Scientist: The target is the Rho-GAP domain of rat unconventional myosin-IXa: VELSRLTSEDRAVPLVVEKLINYIEMHGLYTEGIYRKSGSTNKIKELRQGLDTDAESVNLDDYNIHVIASVFKQWLRDLPNPLMTFELYEEFLRAMGLQERKETIRGVYSVIDQLSRTHLSTLERLIFHLVRIALQEDTNRMSANALAIVFAPCILRCPDTTDPLQSVQDISKTTTCVELIVVEQMNKY

The starting design is a 63-residue minibinder: SSDDEKKKVKKMLKELEEILDRVKKNGKASKKDIKRLKEILKYLFGDDFKDVYKDVYDYVFKR

Modelled complex:
């Protein structure tokens, strides 16, 4: 389902995103390996189906925190147009090719500003969430780099799926792009 | 240290690229390259790496 169909004038961020993030911030900030470790495949399928049917009725207390985290990554990965969009993918990569850090940051944020309201608001909610996790790295063992590694393939996806070698060649840039955004937001707080 | 970890990640990503390049050139993956690819993907991308990089994983295994 397209992101825009899950939002409205009164709800810029999808309910499922807020539900999963709020739960993980309440129960998973100090969990070792959050977003890196996985849960039961069968429970992931069960939770995903429940969220797709009626997110409001799902009780997240029924699920292991790693199942919940895996489902959130899967949910992001399954968006027909990724959170940072196919249309802007090459612009993000081009910004990452700039030589000076200040130019790179400005370039990346200029591309972010081109996102629609729903993509921008949802990305912003996600990035602040990753910042909160990264600030607890001493306990959860998840640095900004580690989070960027596992989230970049979910949210900044190559539009061309016919050449896996190209996707791998882009990983350094896509990971560094997401890490840069997380680190820049960490530095503001 | 964080710099040491980033250097390790960069090296592993380069190694992953080299494995995929060999698979593309040879039309199939060696047993050694398959084992190493799984190690790299799991270390970097976590326990659900097969789903996260399904196209890469399938490219290697379907050869």
């Amino acid at each position: 389902v397209e992101l825009s169909r899950l939002t409205s004038e009164d709800r810029a961020v999808p309910l499922v995103v807020e539900k999963l993030i709020n739960y993980i911030e309440m129960h998973g900030l100090y969990t070792e390996g959050i977003y890196r470790k996985s849960g039961s495949t069968n429970k992931i399928k069960e939770l995903r189906q429940g969220l797709d049917t009626d997110a409001e009725s799902v009780n997240l207390d029924d699920y292991n925190i790693h199942v919940i985290a895996s489902v959130f990554k899967q949910w992001l990965r399954d968006l027909p147009n990724p959170l940072m969009t196919f249309e802007l993918y090459e612009e993000f990569l081009r910004a990452m090719g700039l030589q000076e850090r200040k130019e790179t940051i400005r370039g990346v944020y200029s591309v972010i500003d081109q996102l629609s309201r729903t993509h921008l608001s949802t990305l912003e909610r996600l990035i602040f969430h990753l910042v909160r996790i990264a600030l607890q790295e001493d306990t959860n063992r998840m640095s900004a780099n580690a989070l960027a590694i596992v989230f970049a393939p979910c949210i900044l996806r190559c539009p061309d799926t016919t050449d896996p070698l190209q996707s791998v060649q882009d990983i350094s840039k896509t990971t560094t792009c997401v890490e840069l955004i997380v680190v820049e937001q960490m530095n503001k707080y | 240290s964080s710099d040491d970890e980033k250097k390790k990640v960069k090296k592993m990503l380069k190694e992953l690229e080299e494995i995929l390049d060999r698979v593309k050139k040879n039309g199939k993956a060696s047993k050694k390259d398959i084992k190493r690819l799984k190690e790299i993907l799991k270390y970097l991308f976590g326990d659900d790496f097969k789903d996260v990089y399904k196209d890469v994983y399938d490219y290697v295994f379907k050869r």

Where does it sit?

Colleague: It covers a hydrophobic stretch of the target that includes I149, P153, V168 and I171, bordered by charged residues such as R36, K73, R77 and E179. Every structure and outcome here is a computed prediction, not a laboratory measurement.

Scientist: The first trial is L13F, in the binder's first helix. Which way does binding move?

Colleague: No real change is predicted. Phenylalanine keeps leucine's contacts with target I171 and S172 and adds T175, while binder E17 leaves target Q169. The starting sequence remains our working design, which changes only when a trial improves on it.

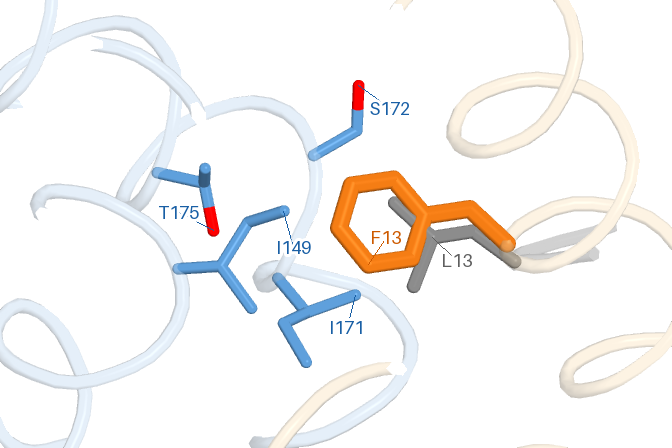
L13F beside target I149, I171, S172 and T175, with the old side chain gray, the new one orange and target residues blue. Throughout, dashed lines are the polar contacts of just the one model drawn; the text goes by what most predictions agree on, which may be fewer bonds.

Scientist: What does V52F, in helix 3, do to affinity?

Colleague: It leaves predicted affinity about the same. Valine rests on target P153, and the ring also reaches K73, Q74, R77 and C154, so more contact need not mean a better design.

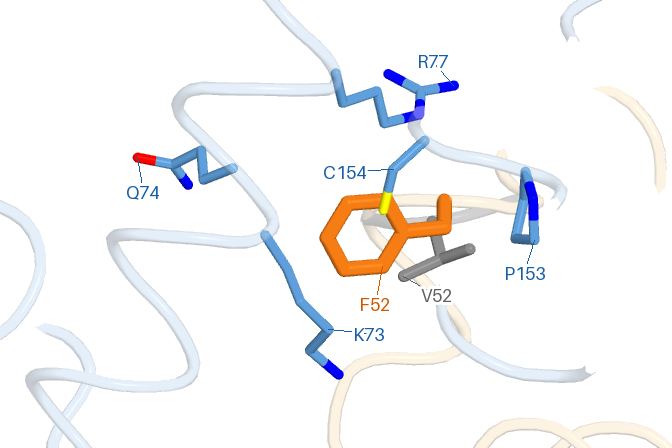
V52F with target K73, Q74, R77, P153 and C154.

Scientist: How would you rate the neighbouring replacement, D51A?

Colleague: Neutral, most likely. A backbone hydrogen bond to target R77 fades to a glancing contact, but binder V52 now leans on that arginine, perhaps compensating.

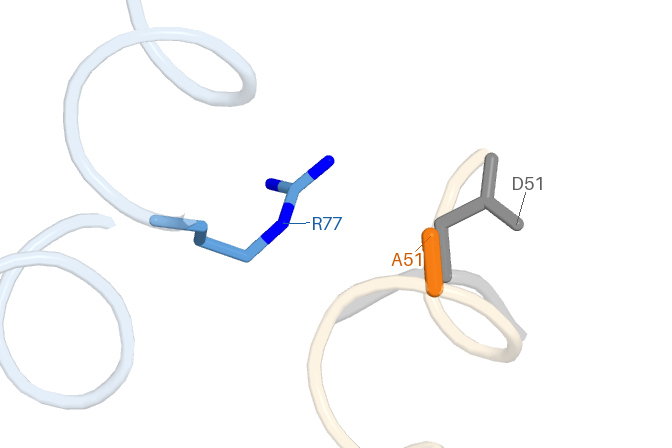
D51A beside target R77.

Scientist: Which direction does binding take with L44D, in helix 2?

Colleague: Sharply downward, in the prediction. Leucine only grazes target R36, I149 and V150, yet the variant cannot be placed with confidence. A charge may be poorly tolerated here, or may disturb the binder's fold.

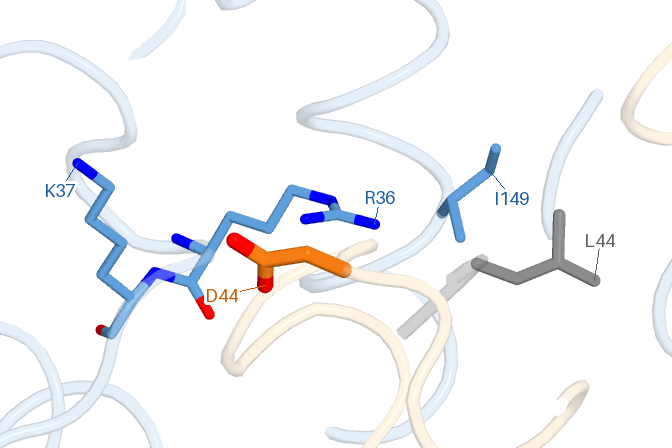
L44D laid onto the earlier design's pose, near target R36, K37 and I149.

Scientist: Tell me what K6I, in helix 1, does to affinity.

Colleague: It is predicted to lower it. Isoleucine still touches target N145 but cannot make lysine's salt bridge to E179, a plausible cause. Binder K24 also loses target D163, and binder D47 loses target R36 and K37.

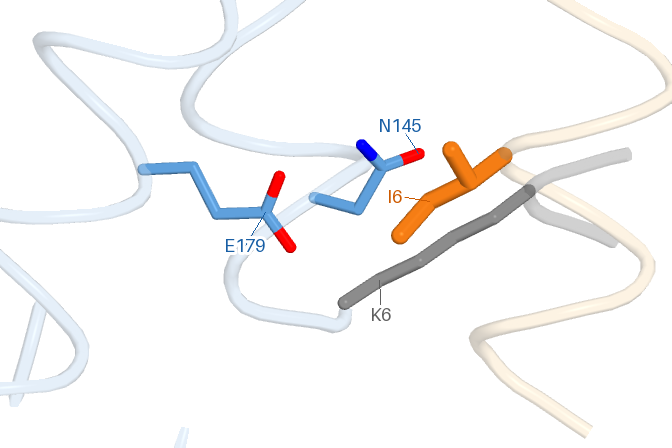
K6I with target N145 and E179.

Scientist: Rate L20N in helix 1, combined with the loop replacements G46S and Y53L.

Colleague: Harmful, most likely. Binder position 20 trades hydrophobic contact with target L165 and V168 for a hydrogen bond to Q169. Leucine at 53 only skims target P153 and I171, where tyrosine packed, and position 46 stays marginal to target R36. Lost packing may be responsible, but no single replacement can be blamed.

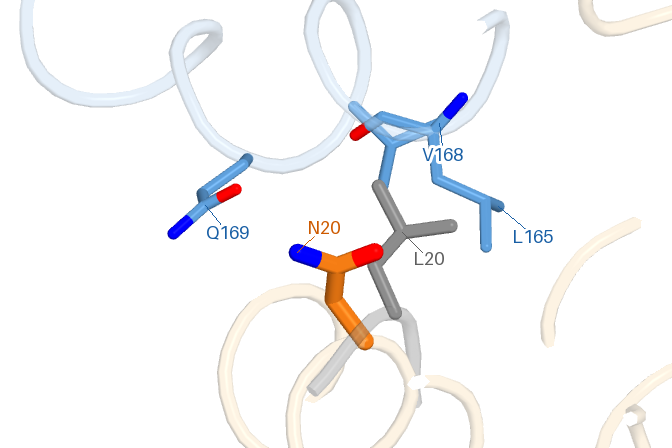
L20N near target L165, V168 and Q169, with the old binder laid onto the new pose.

Scientist: Where does binding go with V9M and E17D in helix 1, plus D55N in helix 4?

Colleague: It is expected to deteriorate. Methionine keeps target I149 and adds A146, the shorter residue at 17 loses target Q169, and position 55 remains peripheral. Binder K6 loses its salt bridge and L13 its packing, which may outweigh the gains.

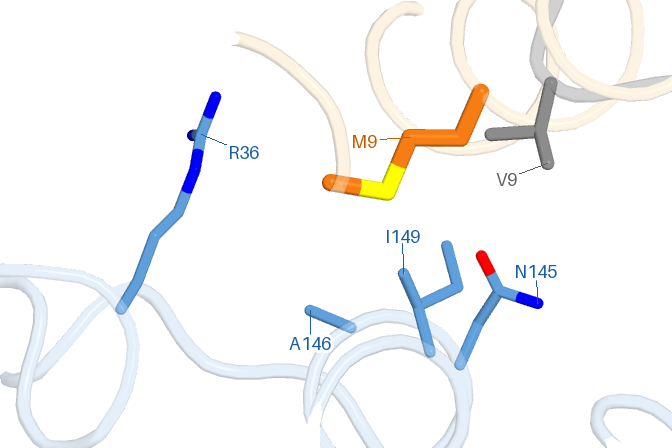
V9M among target R36, N145, A146 and I149.

Scientist: What do L44D, V52Y and Y53W together do to affinity?

Colleague: They lower the computed affinity. The pose shifts, and binder Y52 spreads from target P153 to S167, V168 and I171. Binder W53 gives up the old tyrosine's packing, and D44 has no stable partner. Unlike L44D alone, this combination yields a pose, though it falls short of the working design.

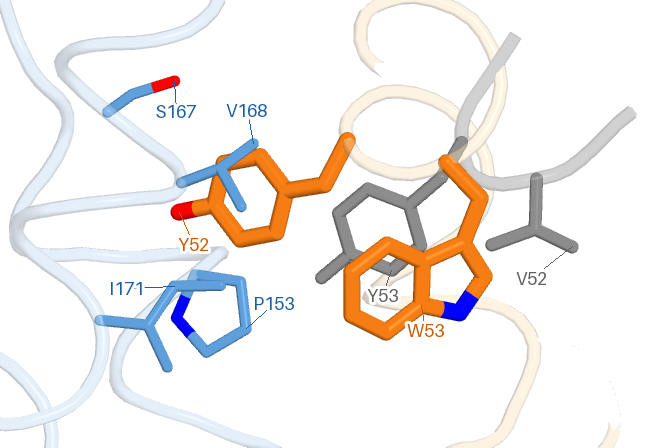
V52Y and Y53W near target P153, S167, V168 and I171, with the old binder laid onto the new pose.

Scientist: How does V52N rate?

Colleague: Beneficial, most likely, and it joins the working design. Asparagine keeps the contact with target P153 and hydrogen-bonds to R77. Binder D51 gains a salt bridge to that arginine, and binder D55 a hydrogen bond to target S167. Given phenylalanine's neutral result, polar pairing seems more useful here than bulk.

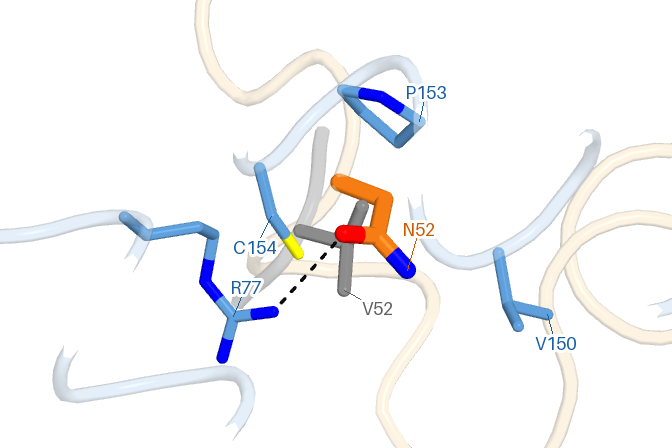
V52N with target R77, V150, P153 and C154.

Scientist: Which way does Y53F move binding from there?

Colleague: Steeply downward, by prediction. The ring still lies against target P153 and I171, but binder D55 loses its bond to target S167. The hydroxyl may help organize this region, although the contacts hardly explain so large a drop.

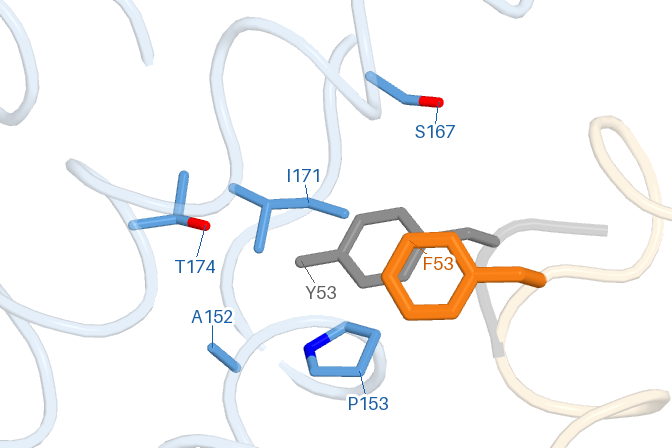
Y53F with target A152, P153, S167, I171 and T174.

Scientist: What happens to affinity with Y43W and L44F in helix 2, plus D55Y?

Colleague: It is predicted to fall. Positions 43 and 44 retain backbone hydrogen bonds to target R36, and the phenylalanine adds target I149. Tyrosine at 55 exchanges the bond to target S167 for packing against T161, P164 and S167. That exchange is a suspect, but it isn't isolated.

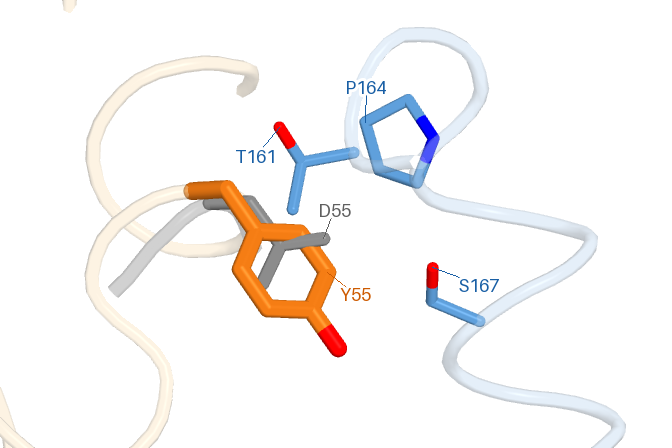
D55Y beside target T161, P164 and S167.

Scientist: And your rating of F45Y, in helix 2?

Colleague: Probably harmful. The ring keeps target I149 and adds I171, but binder L44 loses its backbone bond to target R36, and binder L13 loses target S172. A hydroxyl may fit badly in these hydrophobic surroundings.

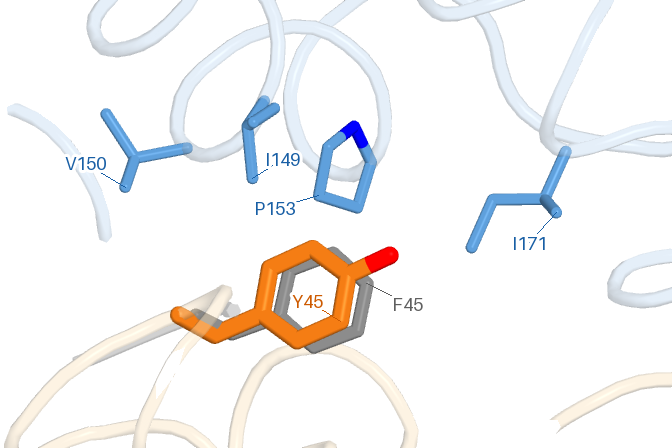
F45Y among target I149, V150, P153 and I171.

Scientist: Does D3F, in the binder's N-terminal loop, move binding either way?

Colleague: No appreciable change is expected. Neither side chain makes lasting contact with the target.

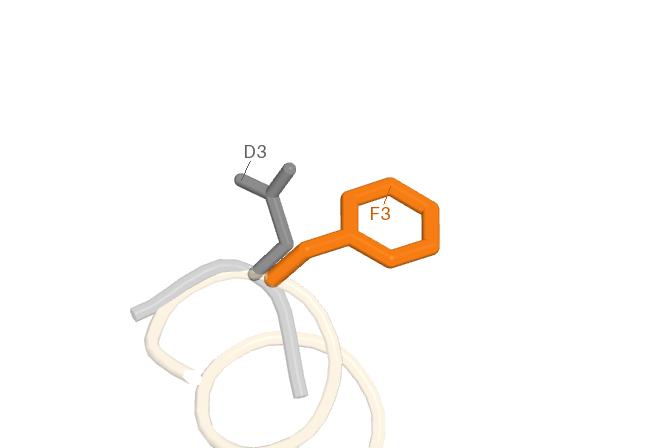
D3F, with no target residue close enough to be drawn.

Scientist: What does L16K, in helix 1, do to affinity?

Colleague: It lowers modelled affinity greatly. Leucine sits against target V168, whereas the lysine variant has no reliable pose. Burying a charge there is presumably costly.

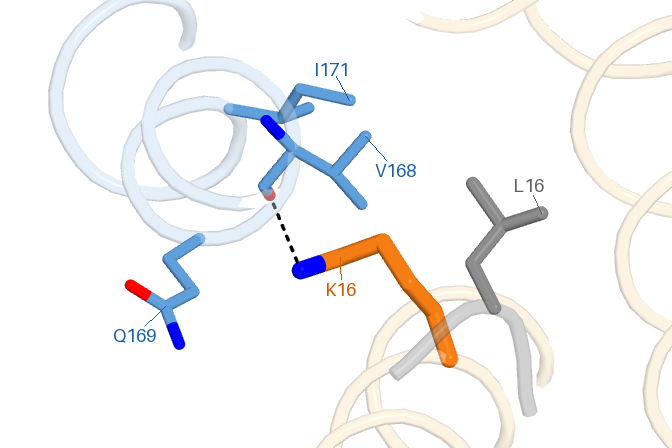
L16K near target V168, Q169 and I171.

Scientist: How would you rate D55T?

Colleague: Very harmful, most likely. Threonine touches target P164 but lacks aspartate's hydrogen bond to S167. That bond also vanishes with Y53F and in the trial containing D55Y, suggesting that it matters in this pose.

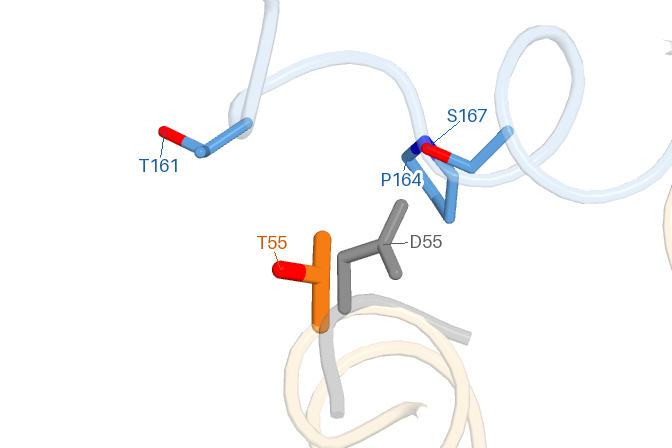
D55T beside target T161, P164 and S167.

Scientist: Which direction does binding take with D3F, D4Y and L13F together?

Colleague: Upward: predicted binding improves, and all three enter the working design. The pose shifts, and two previously unengaged loop positions meet the target. Binder F3 lies against target G33, R36 and R141, pairing backbones with R141. Binder Y4 hydrogen-bonds to target R36 and covers A146 and I149, while binder F13 again adds target T175. Binder L44 and D47 lose their backbone bonds to target R36.

D3F and L13F are each neutral alone, so D4Y or cooperation among the three may be responsible, but D4Y has no separate trial.

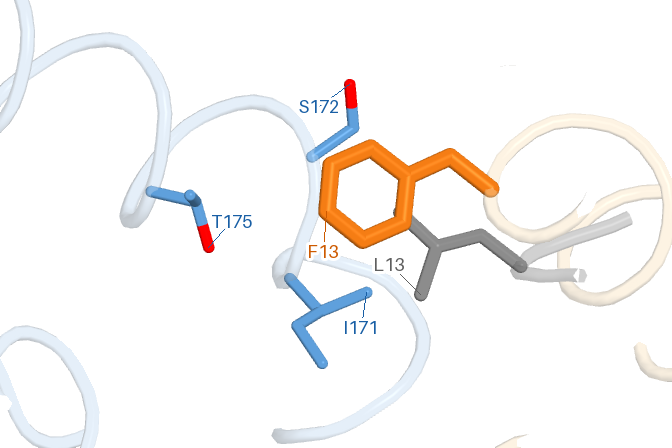
L13F with target I171, S172 and T175.

Scientist: Tell me what V56F, in helix 4, does to affinity.

Colleague: It raises predicted affinity and is carried forward. Both side chains contact target L165 and V168, so the larger ring may simply cover that patch better. Binder K24 also takes over from L20 against target L165.

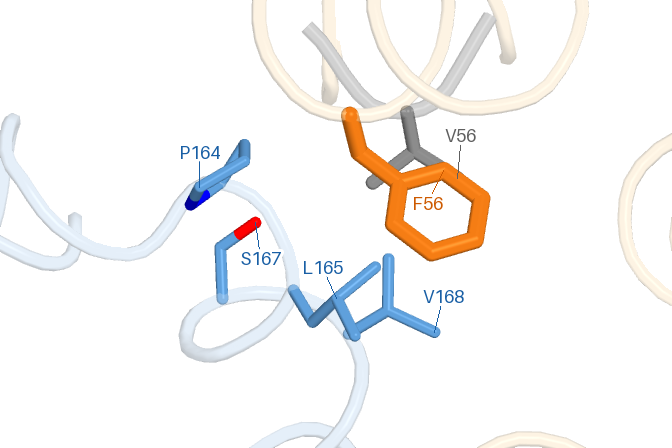
V56F with target P164, L165, S167 and V168.

Scientist: Which design is best overall?

Colleague: The one carrying D3F, D4Y, L13F, V52N and V56F. It has a confidently modelled interface and is predicted to bind far better than the start: SSFYEKKKVKKMFKELEEILDRVKKNGKASKKDIKRLKEILKYLFGDDFKDNYKDFYDYVFKR

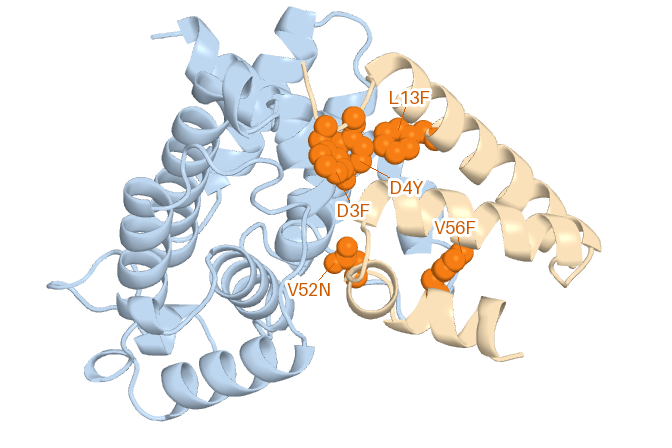
The final complex, with the target pale blue, the binder pale orange and side chains that differ from the start as orange spheres.

Scientist: So what does this target want from a binder?

Colleague: The predictions favor a hydrophobic centre, with binder L44 and F45 on target I149, binder Y53 on target P153 and I171, and binder L16 and F56 on target V168. They also favor aromatics at binder positions 3, 4 and 13 as a set, the first two around target R36.

At the edges they favor matched polar groups: binder K6 for target E179, and binder N52 for target R77. Aspartate is preferred at binder position 55, although its bond to target S167 is absent from the final interface.

They argue against charges at binder positions 16 and 44, adding a hydroxyl at 45 or removing the one at 53, and choosing a side chain merely because it touches more of the target.